Scientist: The target is the carrier domain of cyclosporin synthetase simA from Tolypocladium inflatum.

Target sequence: APRNDTEIVLCEEYADILGTEVGITDNFFDMGGHSLMATKLAARLSRRLDTRVTVKEVFDKPVLADLAASIEQGS

Starting minibinder: SEPLRLYKEILRMFKEIFKENGIDEDDAFYFRKRFRKEVLEKAKKLSDEELKRMLRERKRELREIKKEFNQ

Backbone model:
């Protein structure tokens, strides 16, 4: 279950883009994500969280909780 | 070939979208590297027709991404 506002947003966007519900330990690419979806995710997260979320970050930290932690550190 | 042409077209469209929206060149680099790997892996498993269909789908997805950058 998501533990903070950042993880809530990520769960919503992972689920919307991937077409299936996800947990905070799920890996974006293991759940069927691909490079264009990662680009879409980064763009959506940047807007919703009002901070720069890069495609590099999604590739480097595809597990939802890890990406959320990275975003929280950089904000 | 048609798959190669579609692949190159997607890269050109992506570059234009990133330039128009002031998007980081590092992000364009990471997308290009991963997209190339994804296409090469699929080319090993898919017929030319299946690969073309996948690439056309990616092109449609890229148009959706462009809309999201329009704010």
């Amino acid at each position: 279950a998501p533990r903070n506002d950042t993880e809530i947003v990520l769960c919503e966007e992972y689920a919307d883009i991937l077409g299936t519900e996800v947990g905070i330990t799920d890996n974006f690419f293991d759940m069927g994500g691909h490079s264009l979806m990662a680009t879409k995710l980064a763009a959506r997260l940047s807007r919703r969280l009002d901070t720069r979320v890069t495609v590099k970050e999604v590739f480097d930290k595809p597990v939802l909780a890890d990406l959320a932690a990275s975003i929280e550190q950089g904000s | 070939s048609e798959p190669l042409r579609l692949y190159k077209e997607i890269l050109r469209m992506f570059k234009e979208i990133f330039k128009e929206n002031g998007i980081d060149e590092d992000d364009a680099f990471y997308f290009r590297k991963r997209f190339r790997k994804e296409v090469l892996e699929k080319a090993k498993k898919l017929s030319d027709e299946e690969l073309k269909r996948m690439l056309r789908e990616r092109k449609r997805e890229l148009r959706e991404i462009k809309k999201e950058f329009n704010q």

All structures and outcomes here are computed predictions, not measurements. What does leucine in place of the binder's Phe35 do?

Colleague: It is predicted to destabilize the complex. Phe35, in helix 2, only grazes the target's Ser35, yet the variant has no reliable docked structure. That slight contact doesn't explain the loss. The starting design remains our template, the best design so far.

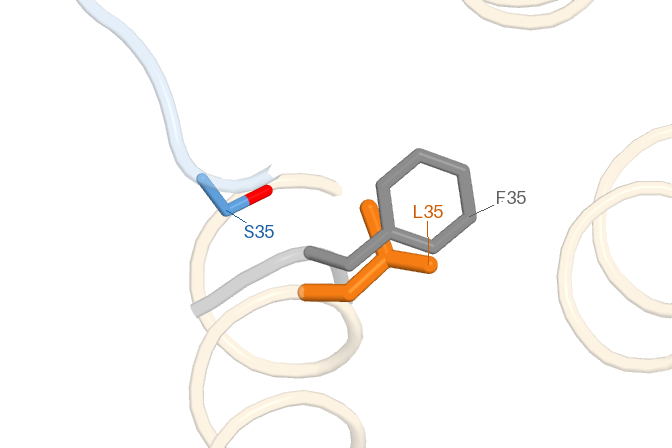
Leucine in place of Phe35 near target Ser35, with the old side chain gray, the new one orange and the target blue. These views use one predicted model apiece and draw its polar contacts as dashes; a bond that most other predictions lack is treated as absent in the text.

Scientist: And phenylalanine in place of Tyr30, on the same helix?

Colleague: That is predicted to be tolerated, without gain, so the template stays. Tyrosine lies against the target's Lys56 and Phe59, while phenylalanine keeps only Lys56. The hydroxyl seems dispensable.

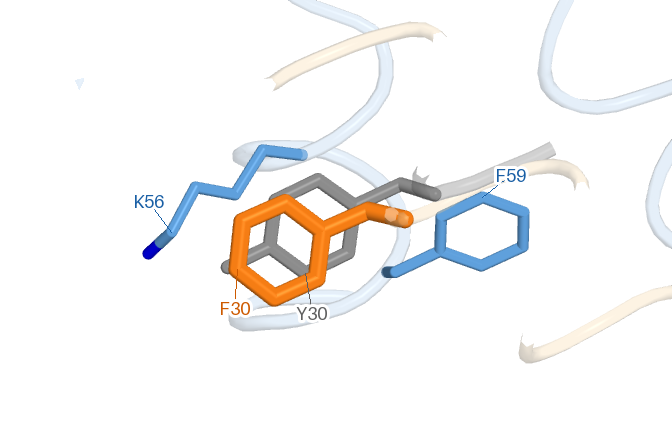
Phenylalanine in place of Tyr30, with target Lys56 and Phe59.

Scientist: What about glutamate in place of Asp24, in the binder's loop?

Colleague: Expected affinity is about the same, and the edit isn't kept. Aspartate forms a salt bridge with the target's Arg52, whereas the longer glutamate simply rests against it, suggesting that this bridge matters little.

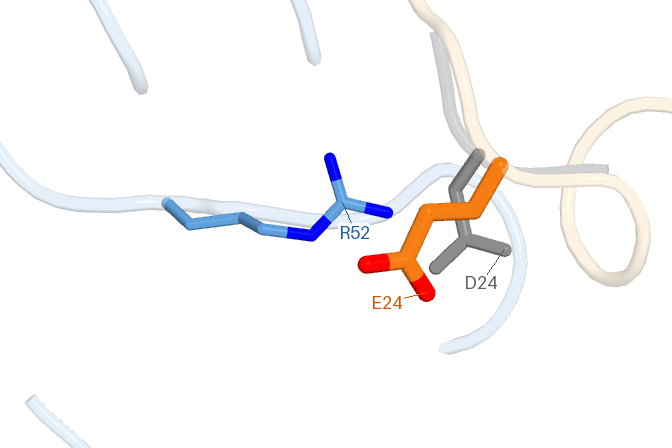
Glutamate in place of Asp24, with target Arg52.

Scientist: Back in helix 2, how does tyrosine in place of Phe31 fare?

Colleague: It is expected to hurt. Phe31 sits against the target's Ser35 and Leu36, and with tyrosine the binder can't be placed with confidence. The added hydroxyl may lack room or a hydrogen-bond partner.

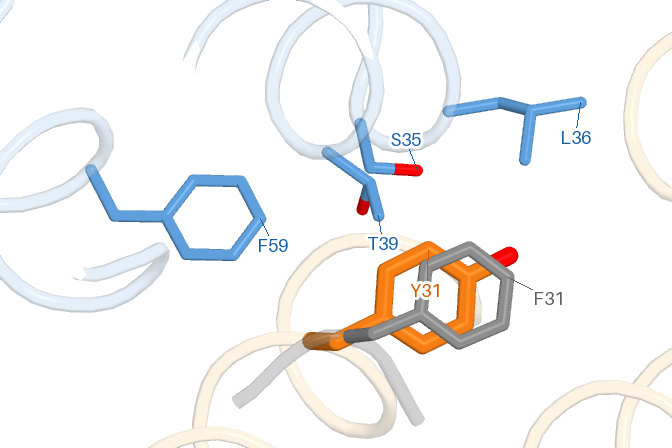
Tyrosine in place of Phe31, with target Ser35, Leu36, Thr39 and Phe59.

Scientist: And leucine in place of Phe31?

Colleague: That is predicted to be neutral, so phenylalanine stays. Leucine keeps the target's Ser35 and trades Leu36 for Thr39. Elsewhere, binder Glu64 gains a salt bridge to target Lys40, and binder Phe18 loses target Thr39. The position apparently needs a nonpolar side chain, though not necessarily a ring.

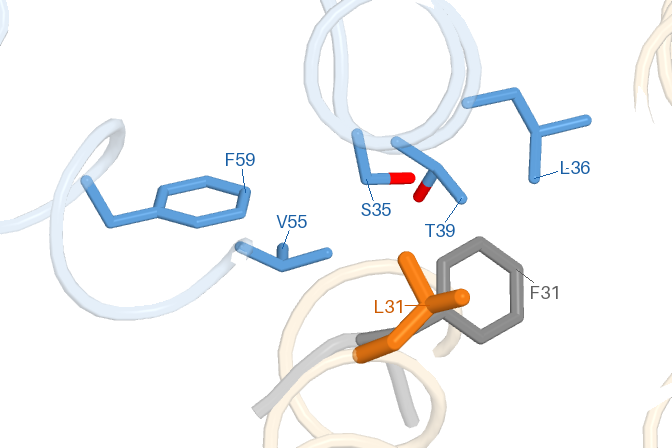
Leucine in place of Phe31, with target Ser35, Leu36 and Thr39.

Scientist: Suppose helix 2 has isoleucine in place of Arg34 and leucine in place of Glu38.

Colleague: The pair is predicted to be severely damaging. In the template, Arg34 leans on the target's Phe59, while Glu38 touches target His34 and hydrogen-bonds to both the backbone and side chain of target Ser35. The variant has no dependable binding arrangement. Leucine's side chain can't make those bonds, a plausible cause, but either edit could be responsible.

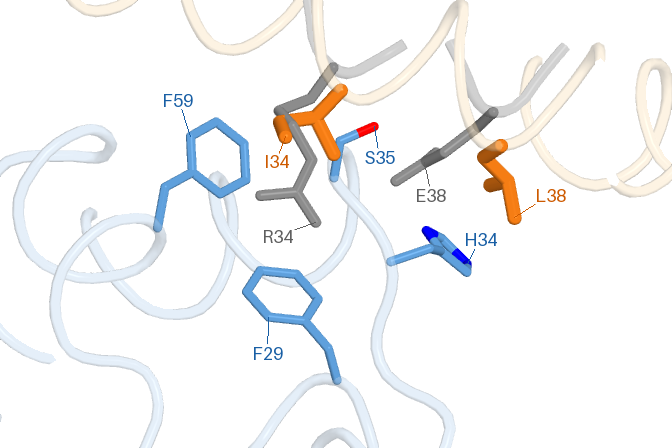
Isoleucine in place of Arg34 and leucine in place of Glu38, with target Phe29, His34, Ser35 and Phe59.

Scientist: What about aspartate in place of Glu38, with methionine in place of Arg58?

Colleague: This variant is predicted to bind more weakly, and its placement is uncertain. Aspartate keeps the charge but may fall short of the target's Ser35. Methionine replaces a helix 3 arginine that lies along target His34 and Leu36. The two effects can't be separated.

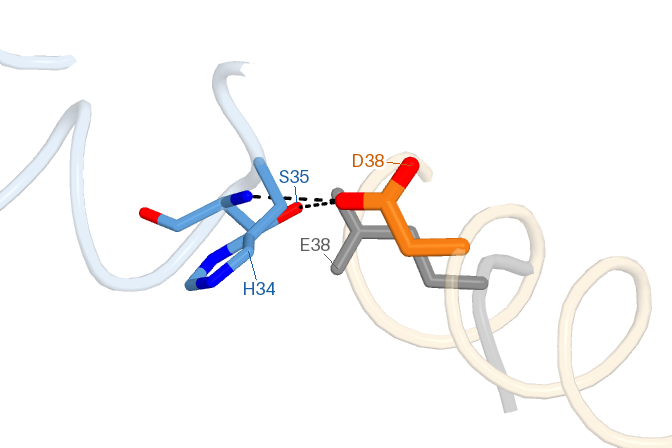
Aspartate in place of Glu38, with target His34 and Ser35.

Scientist: And glutamate in place of Arg58, alone?

Colleague: It is expected to reduce affinity. No trustworthy complex emerges to show what becomes of the contacts with target His34 and Leu36. Arginine's reach, its positive charge or both may matter here.

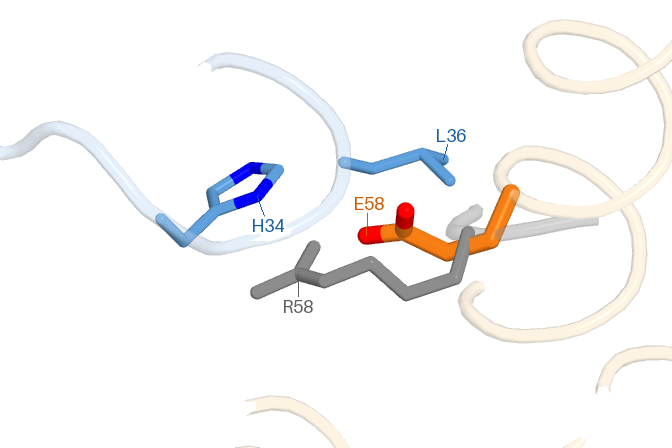
Glutamate in place of Arg58, with target His34 and Leu36.

Scientist: How about glutamate in place of Asp27, together with aspartate in place of Glu38?

Colleague: Together they are predicted to destabilize the complex, leaving no clear docking geometry. Asp27, in helix 2, pairs with the target's Arg52, touches Thr54 and Val55, and hydrogen-bonds to the backbone of Val55 and Lys56. Both edits preserve charge, so length probably matters at one or both sites.

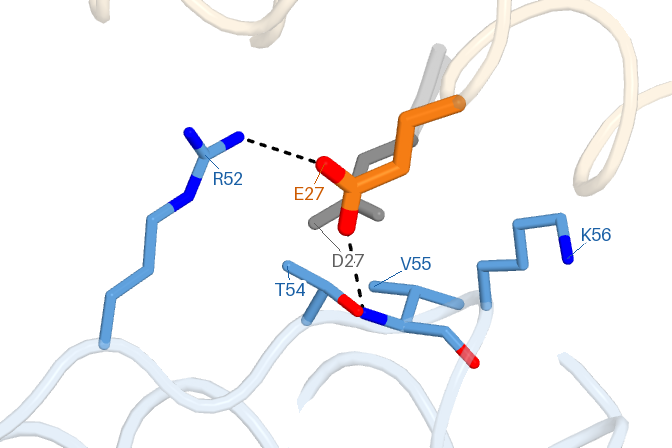
Glutamate in place of Asp27, with target Arg52, Thr54, Val55 and Lys56.

Scientist: What happens with alanine in place of Tyr30 and valine in place of Ile65?

Colleague: The variant is predicted to bind far more tightly, and it becomes the template. Alanine still touches the target's Lys56 and Phe59. In helix 3, isoleucine meets target Leu36 and Lys40, whereas valine meets Thr39 and Lys40. Binder Arg34 gains target Phe29 and Ser35, although binder Asp27 loses its bridge to target Arg52. Smaller side chains may let the helices settle closer, but neither edit can be credited alone.

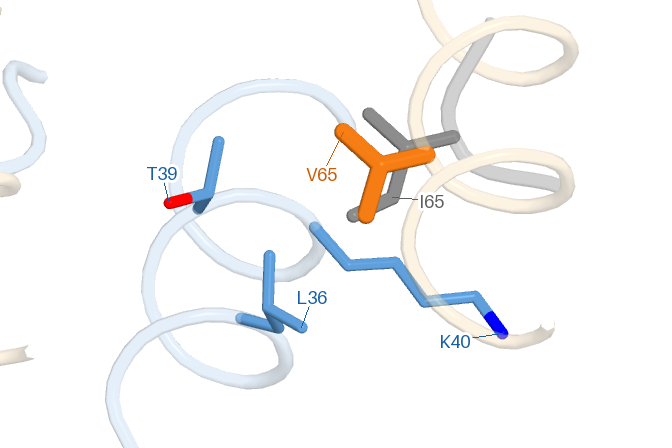
Valine in place of Ile65, with target Leu36, Thr39 and Lys40.

Scientist: On that template, what about valine in place of Arg34 and leucine in place of Glu38?

Colleague: They are expected to hurt badly. Arg34 now spans the target's Phe29, Ser35 and Phe59, and Glu38 still hydrogen-bonds to that serine. Without them, no convincing complex is predicted. As before, shorter nonpolar side chains seem unable to stand in for this pair.

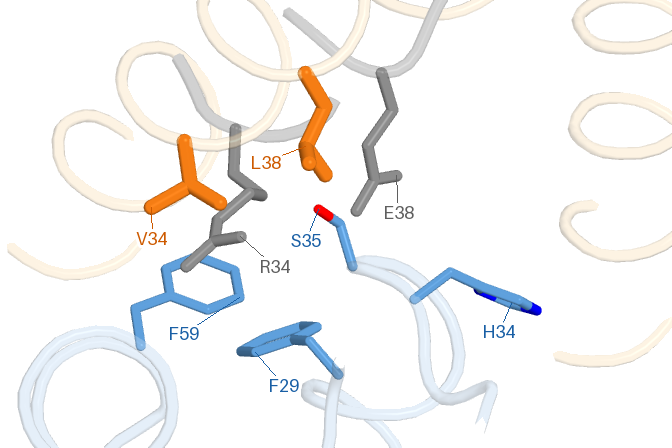
Valine in place of Arg34 and leucine in place of Glu38, with target Phe29, His34, Ser35 and Phe59.

Scientist: And tyrosine in place of Glu61, in helix 3?

Colleague: It is expected to enhance affinity, and it joins the template. Glutamate hydrogen-bonds to the target's His34, while tyrosine lies across His34, Leu36, Met37 and Lys40. Covering this partly nonpolar patch with a ring probably outweighs the lost bond.

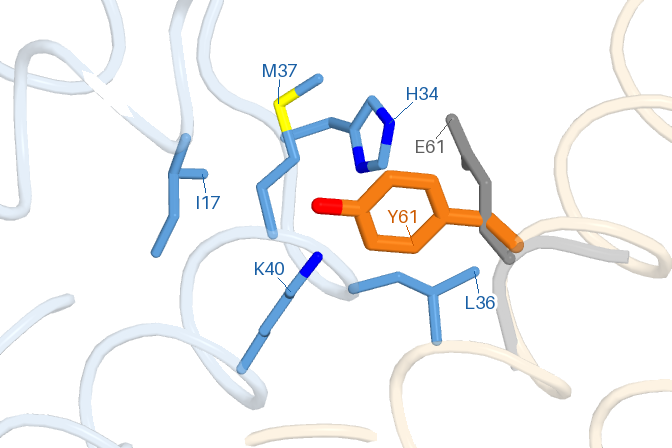
Tyrosine in place of Glu61, with target His34, Leu36, Met37 and Lys40.

Scientist: What of methionine in place of Phe14, with valine in place of Leu62?

Colleague: The combination is predicted to be advantageous, and both edits carry forward. In helix 1, methionine touches the target's Leu36 and Thr39, as phenylalanine does by this stage. In helix 3, valine rests against target Leu36, which leucine only brushes. Binder Glu64 also gains a salt bridge to target Lys40, and binder Gln71 reaches target Arg47. The fit may be snugger, though each edit's share is unknown.

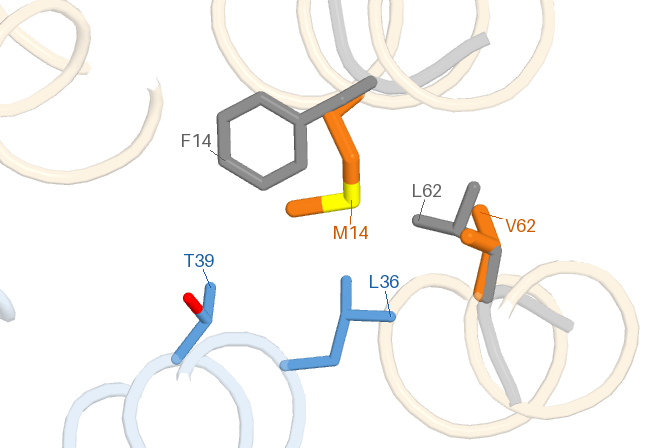
Methionine in place of Phe14 and valine in place of Leu62, with target Leu36 and Thr39.

Scientist: Further along helix 3, what does lysine in place of Glu68 do?

Colleague: It is predicted to be damaging. Glutamate contacts the target's Lys40, Ala43 and Arg44, forms salt bridges with Arg44 and Arg47, and makes a backbone hydrogen bond to Arg47. Lysine keeps only the packing against Lys40 and Arg44, and its positive charge sits near Arg44, where repulsion is likely.

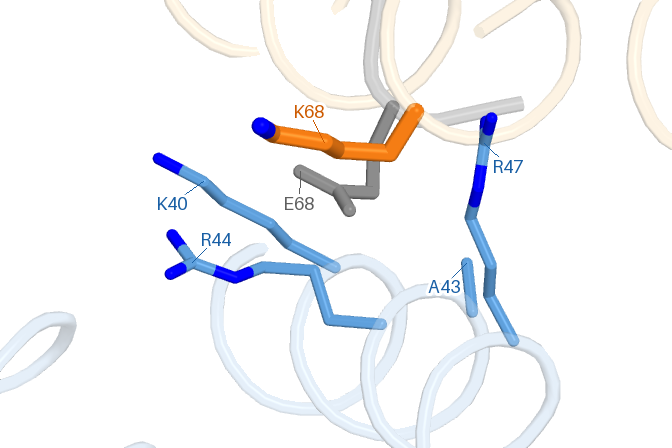
Lysine in place of Glu68, with target Lys40, Ala43, Arg44 and Arg47.

Scientist: And tryptophan in place of both Glu68 and the binder's terminal Gln71?

Colleague: That is expected to reduce affinity sharply. Trp68 touches the target's Lys40, Arg44 and Arg47 but can't form salt bridges. Position 71 moves from target Arg47 to Ala42 and Arg52. Losing the acid plausibly hurts, as with lysine, though Trp71 may contribute.

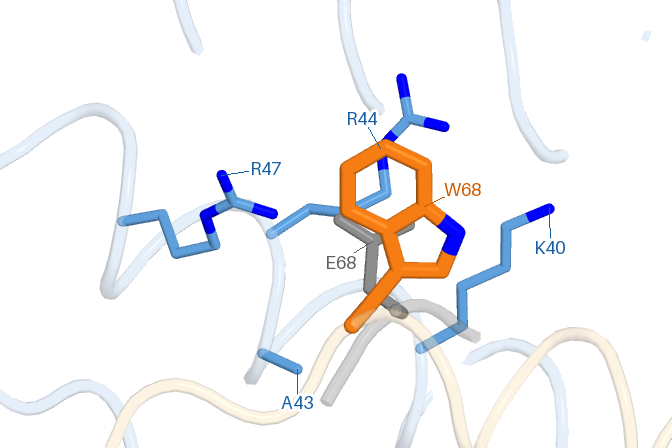
Tryptophan in place of Glu68, with target Lys40, Ala43, Arg44 and Arg47.

Scientist: What about asparagine in place of Lys8, in helix 1?

Colleague: Predicted binding is essentially unchanged, so the template stays. Neither side chain makes a lasting contact with the target.

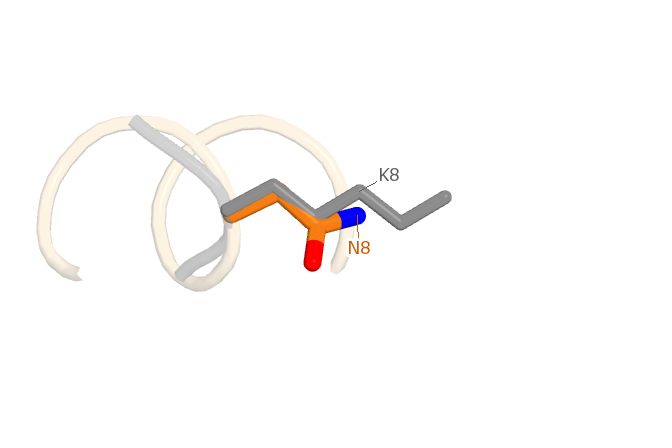
Asparagine in place of Lys8, with no target residue close enough to draw.

Scientist: Which design comes out best overall?

Colleague: The template carrying Met14, Ala30, Tyr61, Val62 and Val65. It is predicted to bind far more tightly than the start, with a confidently modelled interface.

Its sequence is: SEPLRLYKEILRMMKEIFKENGIDEDDAFAFRKRFRKEVLEKAKKLSDEELKRMLRERKRYVREVKKEFNQ

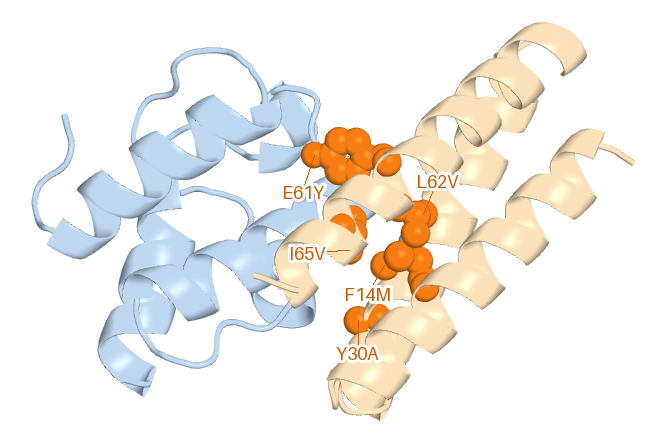
The final complex, with the target pale blue, the binder pale orange and side chains that differ from the start as orange spheres.

Scientist: So what does this target want from a binder?

Colleague: The predictions favor a nonpolar center over the target's Leu36 and Thr39, supplied by binder Met14, Phe18, Phe31, Val62, Val65 and Phe69. An aromatic ring at binder position 61 extends that cover to target Met37. Modest size looks useful at 30, 62 and 65, though those gains come from paired edits.

Around that center, they favor well-placed charged side chains. Binder Asp27 meets the backbone of target Val55 and Lys56, binder Glu38 holds target Ser35, and binder Glu64 and Glu68 face the target's basic Lys40, Arg44 and Arg47. Long arginines at binder positions 34 and 58 lie against target Phe59 and His34, respectively.

They argue against a hydroxyl on the binder's Phe31, leucine at 35, glutamate at 58 and giving up the acid at 68. Every variant that replaces Glu38 also fares worse, always alongside another edit, so the cautious choice is to keep it together with Asp27, Arg34 and Arg58.